Target, a STAS domain protein: MQQLPSFCIVHPPQHLTSTTQDVFYQHIYELVQSRVEVILINLETVTRLDSGGLGILFGAFRISHRQGKRLMLYSPQSHVVQNLHKTGLTQIVGTYATLADCIKDAIPYSHRWVQDLSIQLPEF

Starting binder, a 64-residue minibinder: MTEEEIEREIIEALREIVEAMTAGDEKKIQRAKKKFLRMLVESPSDRIANKYFKILFELLERRQ

Predicted structure:
């Protein structure tokens, strides 16, 4: 059976902090070694993003980029957007108000794609 | 490039951010931050990239 290009949605915990880092990176490393071409991070339910969480998002983007995979963020709450902008992350990582806008940009117009899986990361 | 040469280039890019902040030139600050972050993303060293991202965050926090 021929493999189709795919994307994955990652759902971080409500509080994205340094305690989540190892598990988050473990999943990202697994995804970049898979057939997944695009990783979408759902920030909708993230209510707290401290310096550790910003580091996690930077690291996840870096890991993905170095393996030729796309990583994008969507639906951040307003205060989360402020933190992303302050660090400059929004200048290098695609950040979208909605999943629909993210998918429109992330998934090639003329090709069929498959959502491989959704990953819900635990709270600690 | 050696890790020392890579780190030296990153430090120079960081200095550009500091110079722009001292001058109060917001447009230059944003350009310098973007350039700096792209260098960290492209760095072959996880240790260097993570180290300097934390330094950038601390620098930006102190500006407030």
């Amino acid at each position: 059976m021929q493999q189709l290009p795919s994307f994955c949605i990652v759902h971080p915990p409500q509080h994205l902090t340094s305690t989540t880092q190892d598990v988050f990176y473990q999943h990202i490393y697994e995804l970049v070694q898979s057939r997944v071409e695009v990783i979408l991070i759902n920030l909708e339910t993230v209510t707290r993003l401290d310096s550790g969480g910003l580091g996690i998002l930077f690291g996840a983007f870096r890991i993905s980029h170095r393996q030729g995979k796309r990583l994008m963020l969507y639906s951040p709450q307003s205060h989360v957007v402020q933190n992303l902008h302050k660090t400059g992350l929004t200048q290098i990582v695609g950040t979208y108000a909605t999943l629909a806008d993210c998918i429109k940009d992330a998934i090639p117009y003329s090709h069929r794609w498959v959502q491989d899986l959704s990953i819900q990361l635990p709270e600690f | 490039m050696t890790e020392e040469e890579i780190e030296r280039e990153i430090i120079e890019a960081l200095r550009e951010i500091v110079e722009a902040m001292t001058a109060g030139d917001e447009k230059k600050i944003q350009r310098a931050k973007k350039k700096f972050l792209r260098m960290l993303v492209e760095s072959p060293s996880d240790r260097i990239a993570n180290k300097y991202f934390k330094i950038l965050f601390e620098l930006l926090e102190r500006r407030q």

The site is mostly helical. The target offers a hydrophobic surface around Leu54, Phe58, Phe61, Leu89 and Ile92, bordered by polar and basic residues including Arg62, His65, Arg66 and Lys86. The binder meets it mainly with helices 2 and 3 and the loop between them. All structures and changes in binding here are computed, not measured. Every substitution is made in the binder, and each design is compared with its parent, the best design so far.

## Design 1: position 49

Problem: Ala49, in helix 3, rests against target Phe58 and Arg62. Is alanine 49 to aspartate an upgrade or a downgrade for binding?

Solution: A large predicted downgrade, so the parent stays. No reliable bound arrangement emerges. A charge held so close to Phe58 may be costly to shield from water.

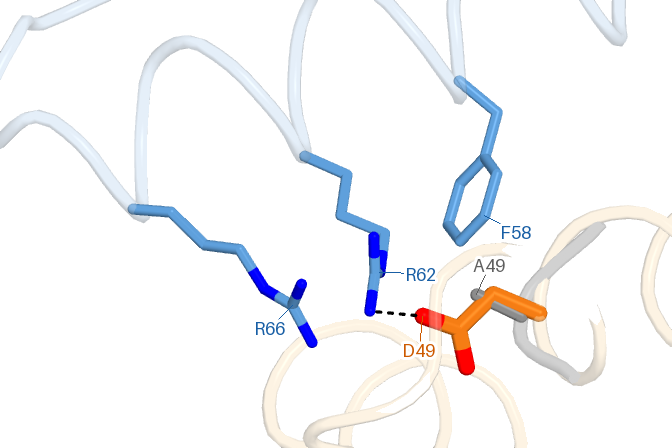
Alanine 49 (gray, old) to aspartate (orange, new), with target Phe58, Arg62 and Arg66 in blue. Dashes in these pictures mark polar contacts in a single prediction; only those that persist from model to model count as bonds in the text.

## Design 2: position 49 again

Problem: At the same spot beside target Phe58 and Arg62, does alanine 49 to glutamate weaken or strengthen the association?

Solution: It is predicted to weaken it, and is dropped. Glu49 keeps both contacts, and binder Leu37 now reaches Phe58, so contacts alone do not explain the loss. Glutamate's extra length may carry the charge nearer to water, making it less harmful than aspartate.

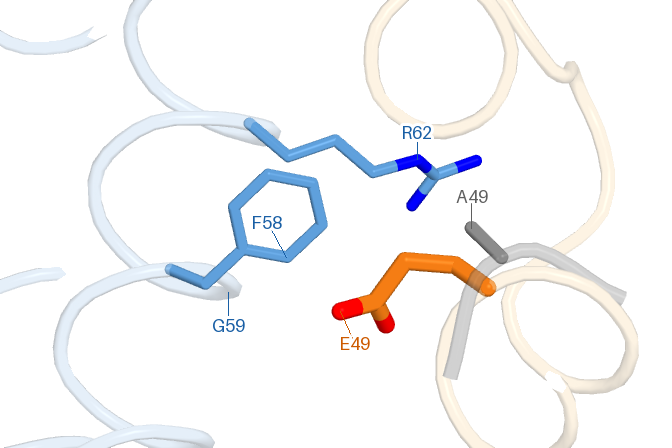
Alanine 49 to glutamate, with target Phe58, Gly59 and Arg62.

## Design 3: positions 37 and 56

Problem: Leu37, in helix 2, lies against target Gly88 and Ile92, while Leu56, in helix 3, grazes Thr87. Are leucine 37 to lysine and leucine 56 to serine together a gain or a loss?

Solution: A large predicted loss, and neither is kept. The binder cannot be placed with confidence. Both substitutions trade hydrophobic side chains for polar ones, which could undermine the interface or the binder's own fold.

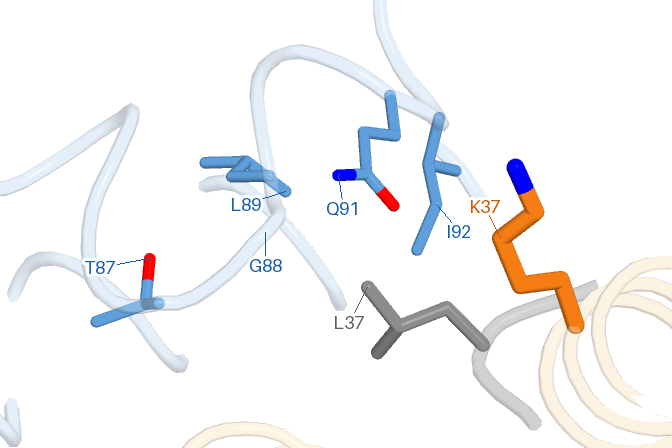
Leucine 37 to lysine, with target Gly88, Leu89 and Ile92.

## Design 4: positions 38, 41 and 42

Problem: In helix 2, Arg38 touches target Ile92, Val41 nestles among Phe58, Phe61 and His65, and Glu42 hydrogen-bonds to His65 and, through its backbone, Arg66. In what direction do arginine 38 to lysine, valine 41 to lysine and glutamate 42 to threonine move binding?

Solution: Steeply downward in the prediction, so the parent stands. The complex is uncertain. Lys41, a charge facing aromatic rings, is a plausible cause but is not tested alone.

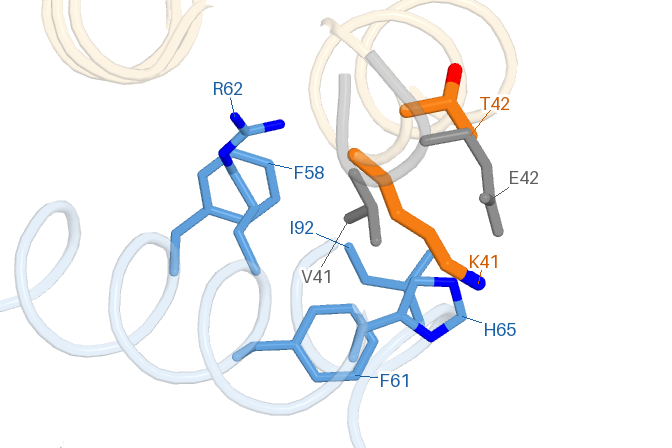
Valine 41 to lysine and glutamate 42 to threonine, with target Phe58, Phe61 and His65.

## Design 5: positions 44 and 53

Problem: Pro44, in the loop, brushes target Arg62 and Arg66, and Phe53, in helix 3, covers Leu54, Gly55, Phe58 and Leu89. Is proline 44 to alanine with phenylalanine 53 to tyrosine an upgrade or a downgrade?

Solution: A computed downgrade, and both are discarded. With no dependable structure, the cause is open: tyrosine may bury an unpaired hydroxyl, or losing proline may loosen the loop.

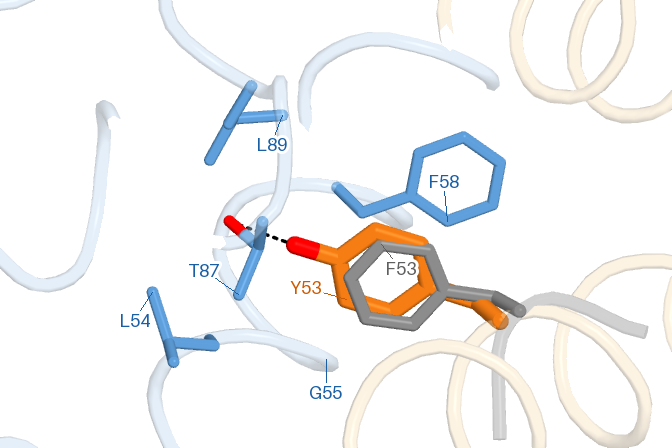
Phenylalanine 53 to tyrosine, with target Leu54, Gly55, Phe58 and Leu89.

## Design 6: positions 41 and 42

Problem: Val41 faces target Phe58, Phe61 and His65, and Glu42 bonds to His65 and Arg66. Do valine 41 to aspartate and glutamate 42 to leucine weaken or strengthen the association?

Solution: They greatly weaken it, as modelled, and the parent remains. No trustworthy placement is found. Aspartate probably suits the aromatic patch poorly, and leucine's side chain cannot hydrogen-bond to His65.

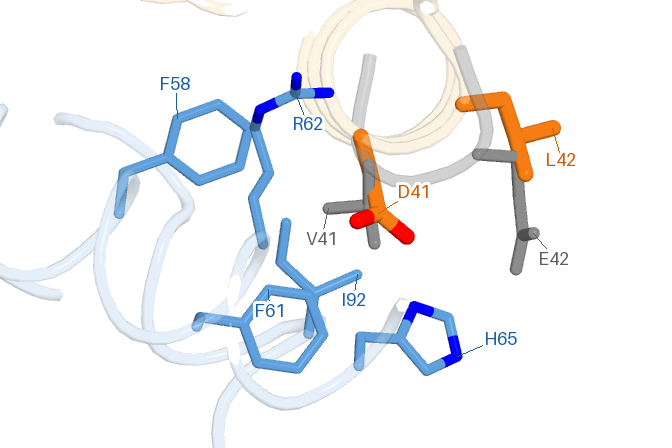
Valine 41 to aspartate and glutamate 42 to leucine, with target Phe58, Phe61 and His65.

## Design 7: positions 44 and 46

Problem: Pro44 skims target Arg62 and Arg66, and Asp46, early in helix 3, forms a salt bridge with Arg62. Are proline 44 to aspartate and aspartate 46 to threonine a gain or a loss?

Solution: Seemingly neither; the prediction is a wash, and the parent stays. Asp44 gains a salt bridge to Arg66, Thr46 holds Arg62 by a hydrogen bond, and binder Ser45 loses its backbone bond to Arg62. These changes may cancel.

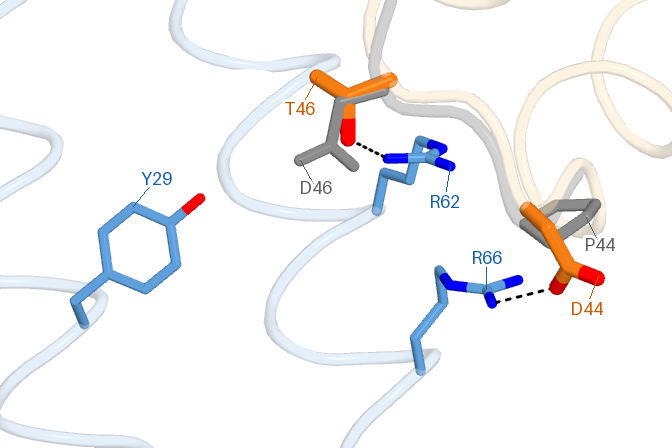
Aspartate 46 to threonine and proline 44 to aspartate, with target Arg62 and Arg66.

## Design 8: positions 40 and 53

Problem: Leu40, in helix 2, leans on target Phe58 and bonds to Arg62 through its backbone, while Phe53 covers the patch around Leu54 and Phe58. Which way do leucine 40 to methionine and phenylalanine 53 to tyrosine move binding?

Solution: Downward, by prediction, so neither is retained. The bound geometry is unresolved. Both designs containing Tyr53 fall behind, which casts suspicion on its hydroxyl without isolating it.

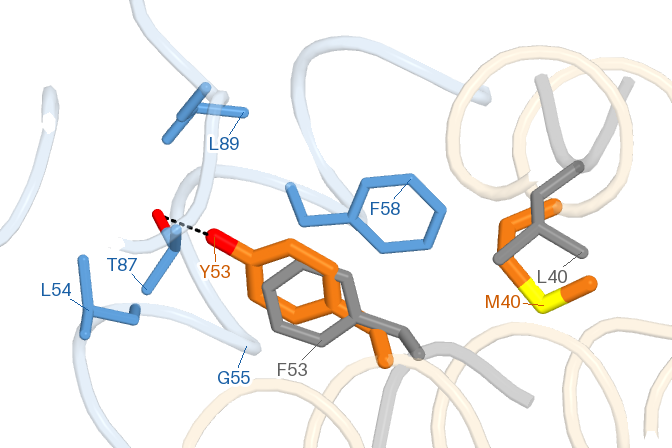
Phenylalanine 53 to tyrosine and leucine 40 to methionine, with target Leu54, Phe58 and Leu89.

## Design 9: positions 40 and 64

Problem: Leu40 contacts target Phe58 and Arg62, and the binder's last residue, Gln64, touches Lys86. Is leucine 40 to methionine with glutamine 64 to phenylalanine an upgrade or a downgrade?

Solution: A predicted downgrade, leaving the parent in place. Met40 preserves leucine's contacts, but Phe64 finds no lasting partner. The lost Lys86 contact or methionine's greater flexibility could be responsible.

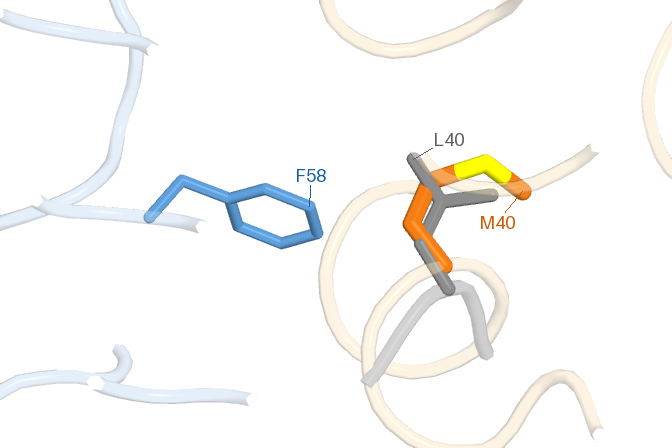
Leucine 40 to methionine, with target Phe58.

## Design 10: positions 46 and 50

Problem: Asp46 pairs with target Arg62, and Asn50, one turn along helix 3, scarcely reaches Phe58. Do aspartate 46 to threonine and asparagine 50 to methionine weaken or strengthen the association?

Solution: They are predicted to strengthen it, and this design becomes the parent. Thr46 hydrogen-bonds to Arg62, and Met50 spreads over Gly55, Phe58 and Gly59, while binder Ala49 loses touch with Phe58. Glycines leave room on a helix face, and filling it with methionine is a likely benefit, though the two substitutions are not separated.

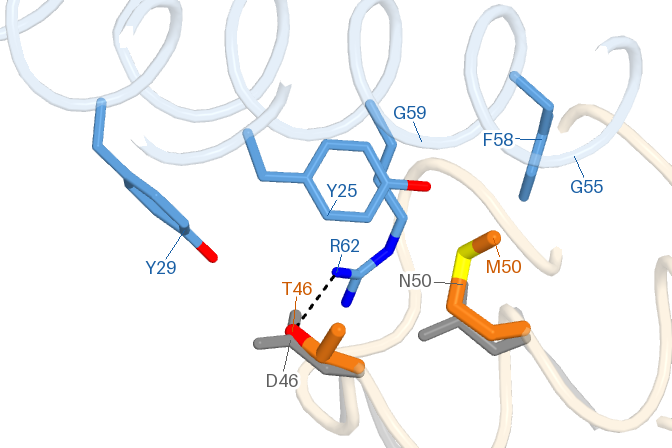
Asparagine 50 to methionine and aspartate 46 to threonine, with target Gly55, Phe58, Gly59 and Arg62.

## Design 11: position 60

Problem: Leu60, late in helix 3, lies against target Lys86 and Thr87. Is leucine 60 to alanine a gain or a loss?

Solution: Apparently neither in the computation, so it is not adopted. Ala60 still touches Lys86, and binder Phe53 picks up Thr87. A bulky side chain seems dispensable here.

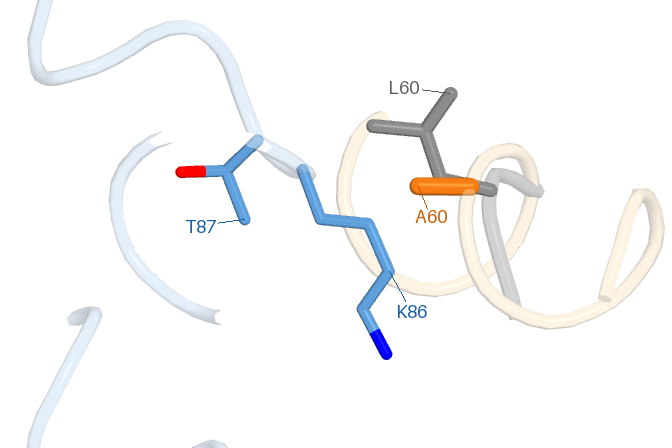
Leucine 60 to alanine, with target Lys86 and Thr87.

## Design 12: positions 30 and 57

Problem: Gln30, in helix 2, makes a backbone hydrogen bond to target Gln91, and Phe57, in helix 3, sits on Ser51, Leu54 and Thr87. In what direction do glutamine 30 to arginine and phenylalanine 57 to glutamine move binding?

Solution: Upward, as predicted, and both pass into the new parent. Arg30 keeps the bond and also rests on Gln91. Gln57 touches Ser51 and hydrogen-bonds to its backbone. This edge may suit a polar partner better than a ring, although either substitution could supply the gain.

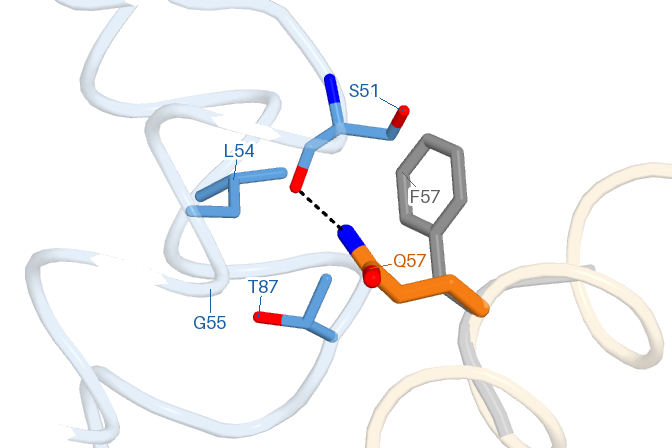
Phenylalanine 57 to glutamine, with target Ser51, Leu54 and Thr87.

## Design 13: positions 40 and 53 again

Problem: Leu40 meets target Phe58 and Arg62, and Phe53 covers Leu54, Gly55, Phe58 and Leu89. Is leucine 40 to valine with phenylalanine 53 to asparagine an upgrade or a downgrade?

Solution: A severe predicted downgrade, and the parent stays. No convincing complex forms in the model. Shrinking both side chains, and making one polar, probably strips hydrophobic cover from Phe58.

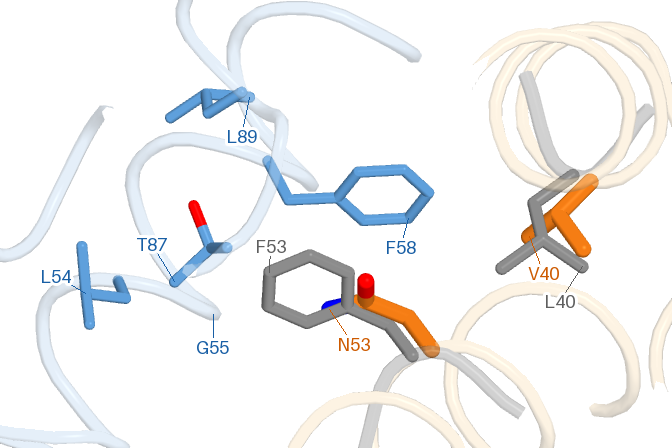
Phenylalanine 53 to asparagine and leucine 40 to valine, with target Leu54, Phe58 and Leu89.

## Design 14: position 41

Problem: Val41 sits among target Phe58, Phe61 and His65. Does valine 41 to aspartate, on its own, weaken or strengthen the association?

Solution: It sharply weakens predicted binding and is rejected. Asp41 touches Phe61 and His65, hydrogen-bonds to His65 and makes backbone bonds to Arg62 and Arg66, but loses Phe58. The polar bonds apparently cannot repay the cost of burying a charge, which may also explain design 6.

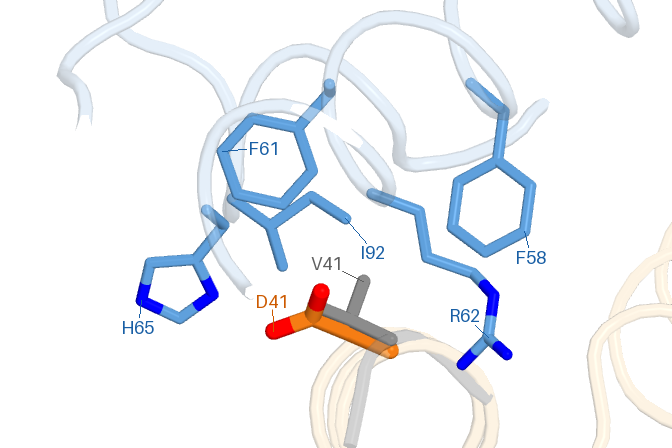
Valine 41 to aspartate, with target Phe58, Phe61, Arg62 and His65.

## Design 15: position 38

Problem: In this parent, Arg38 only grazes target Ile92. Is arginine 38 to tryptophan a gain or a loss?

Solution: A predicted gain, and it is carried forward. Trp38 lies across Phe61, His65 and Ile92, and binder Val41 adds a contact with Arg62. The broad ring probably buries hydrophobic surface that arginine leaves open.

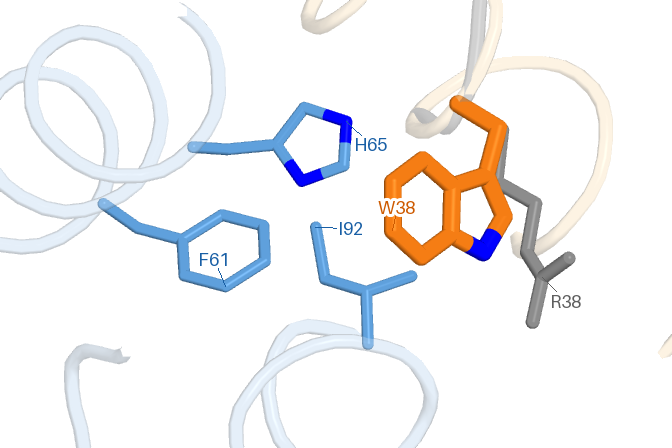
Arginine 38 to tryptophan, with target Phe61, His65 and Ile92.

## Design 16: positions 43 and 44

Problem: In the loop, the Ser43 backbone bonds to target Arg62 and Arg66, which Pro44 touches lightly. Which way, if any, do serine 43 to alanine and proline 44 to aspartate move binding?

Solution: Predicted binding stays about level, and the parent is unchanged. Ala43 keeps both bonds, and Asp44 forms a salt bridge with Arg66 that brings no evident benefit.

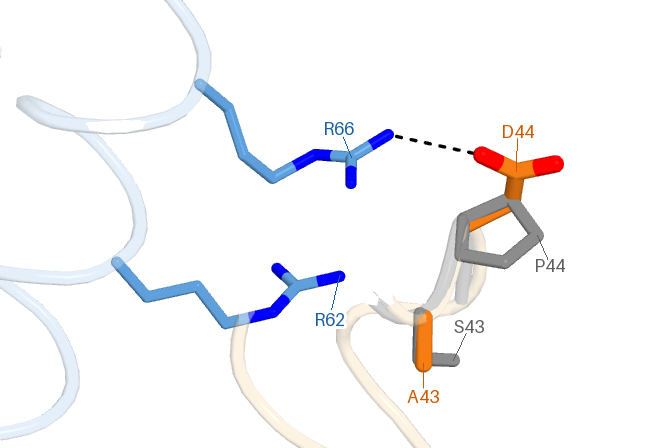
Serine 43 to alanine and proline 44 to aspartate, with target Arg62 and Arg66.

## Design 17: position 44

Problem: Pro44 makes only glancing contact with target Arg62 and Arg66. Is proline 44 to aspartate alone an upgrade or a downgrade?

Solution: Neither; it is a computed sideways move, and proline stays. The Arg66 salt bridge appears again, and binder Phe53 reaches target Thr87. Competition from water, or the loss of proline's rigidity, may offset the attraction.

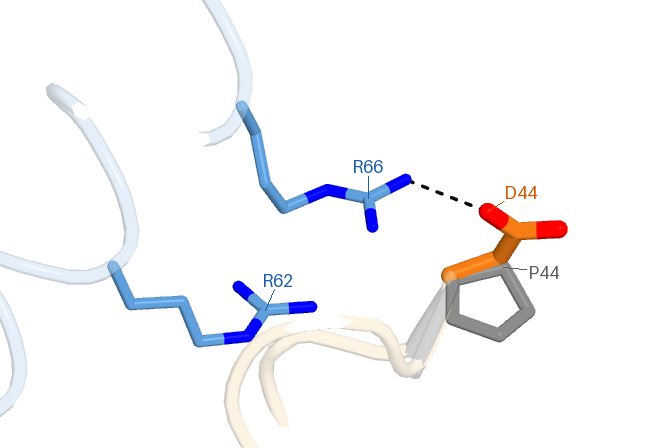
Proline 44 to aspartate, with target Arg62 and Arg66.

## Design 18: positions 49 and 61

Problem: Ala49 abuts target Arg62, and binder Glu61, near the end of helix 3, brushes Ser51 and Lys86. Do alanine 49 to arginine and glutamate 61 to leucine weaken or strengthen the association?

Solution: They are expected to weaken it greatly, and both are dropped. Leu61 settles on Lys86 and Thr87, but Arg49 presses a positive charge against Arg62. Backbone bonds disappear from binder Leu40 to Arg62 and from Glu42 and Ser43 to Arg66. Repulsion and crowding plausibly disturb this network.

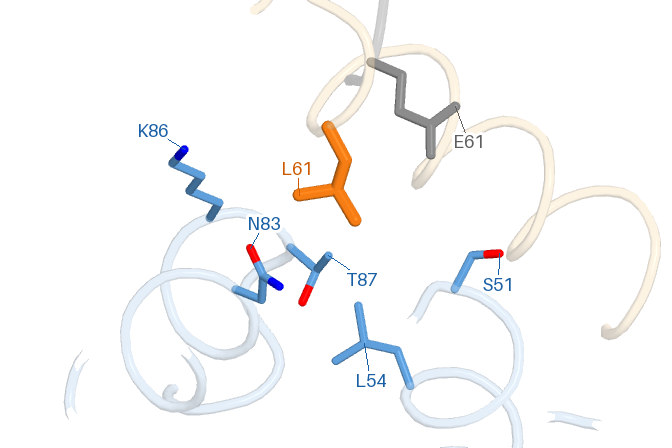
Glutamate 61 to leucine, with target Ser51, Lys86 and Thr87.

## Design 19: positions 43, 52 and 60

Problem: Ser43 bonds through its backbone to target Arg62 and Arg66, Tyr52 in helix 3 has no stable target contact, and Leu60 touches Lys86 and Thr87. Are serine 43 to alanine, tyrosine 52 to histidine and leucine 60 to valine a gain or a loss?

Solution: A predicted gain, and all three are kept. Ala43 retains its bonds, His52 stays out of contact, and Val60 touches only Lys86. Binder Phe53 and Leu56 gain target Thr87, while Phe53 loses Leu89 and Val41 loses Arg62. These exchanges do not clearly explain the improvement.

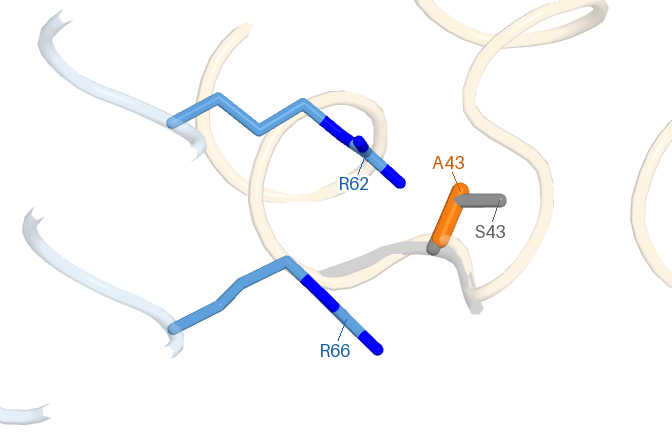
Serine 43 to alanine, with target Arg62 and Arg66.

## What the target wants

Design 19 is the best overall, with predicted binding far better than the start: MTEEEIEREIIEALREIVEAMTAGDEKKIRRAKKKFLWMLVEAPSTRIAMKHFKILQELVERRQ

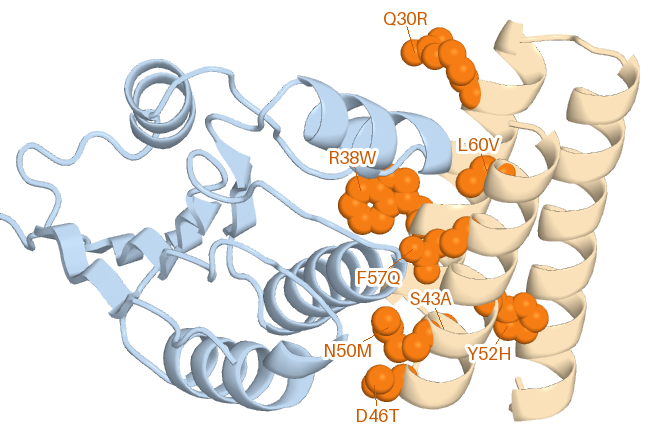
The final complex, with the target pale blue, the binder pale orange and side chains that differ from the start as orange spheres.

The predictions favor a hydrophobic center, with binder Leu40, Val41, Met50 and Phe53 surrounding target Phe58, Leu37 against Gly88 and Ile92, and a broad aromatic at 38 over Phe61, His65 and Ile92. Single substitutions support tryptophan at 38, valine at 41 and a small, uncharged alanine at 49. The other hydrophobic preferences are inferred from combined changes.

Around that center, the favored designs make hydrogen bonds: from the binder backbone at positions 40 to 43 to target Arg62 and Arg66, from Glu42 to His65, from Thr46 to Arg62, and from Lys33 and Gln57 to the backbones of Lys86 and Ser51, respectively. Binder position 60 tolerates a smaller side chain, and a salt bridge from position 44 adds little.

The predictions argue against charge at binder positions 41 and 49, even an acid at 49 beside target Arg62. Less certainly, they also discourage charge at 37, replacing leucine at 40, and polar groups at 53.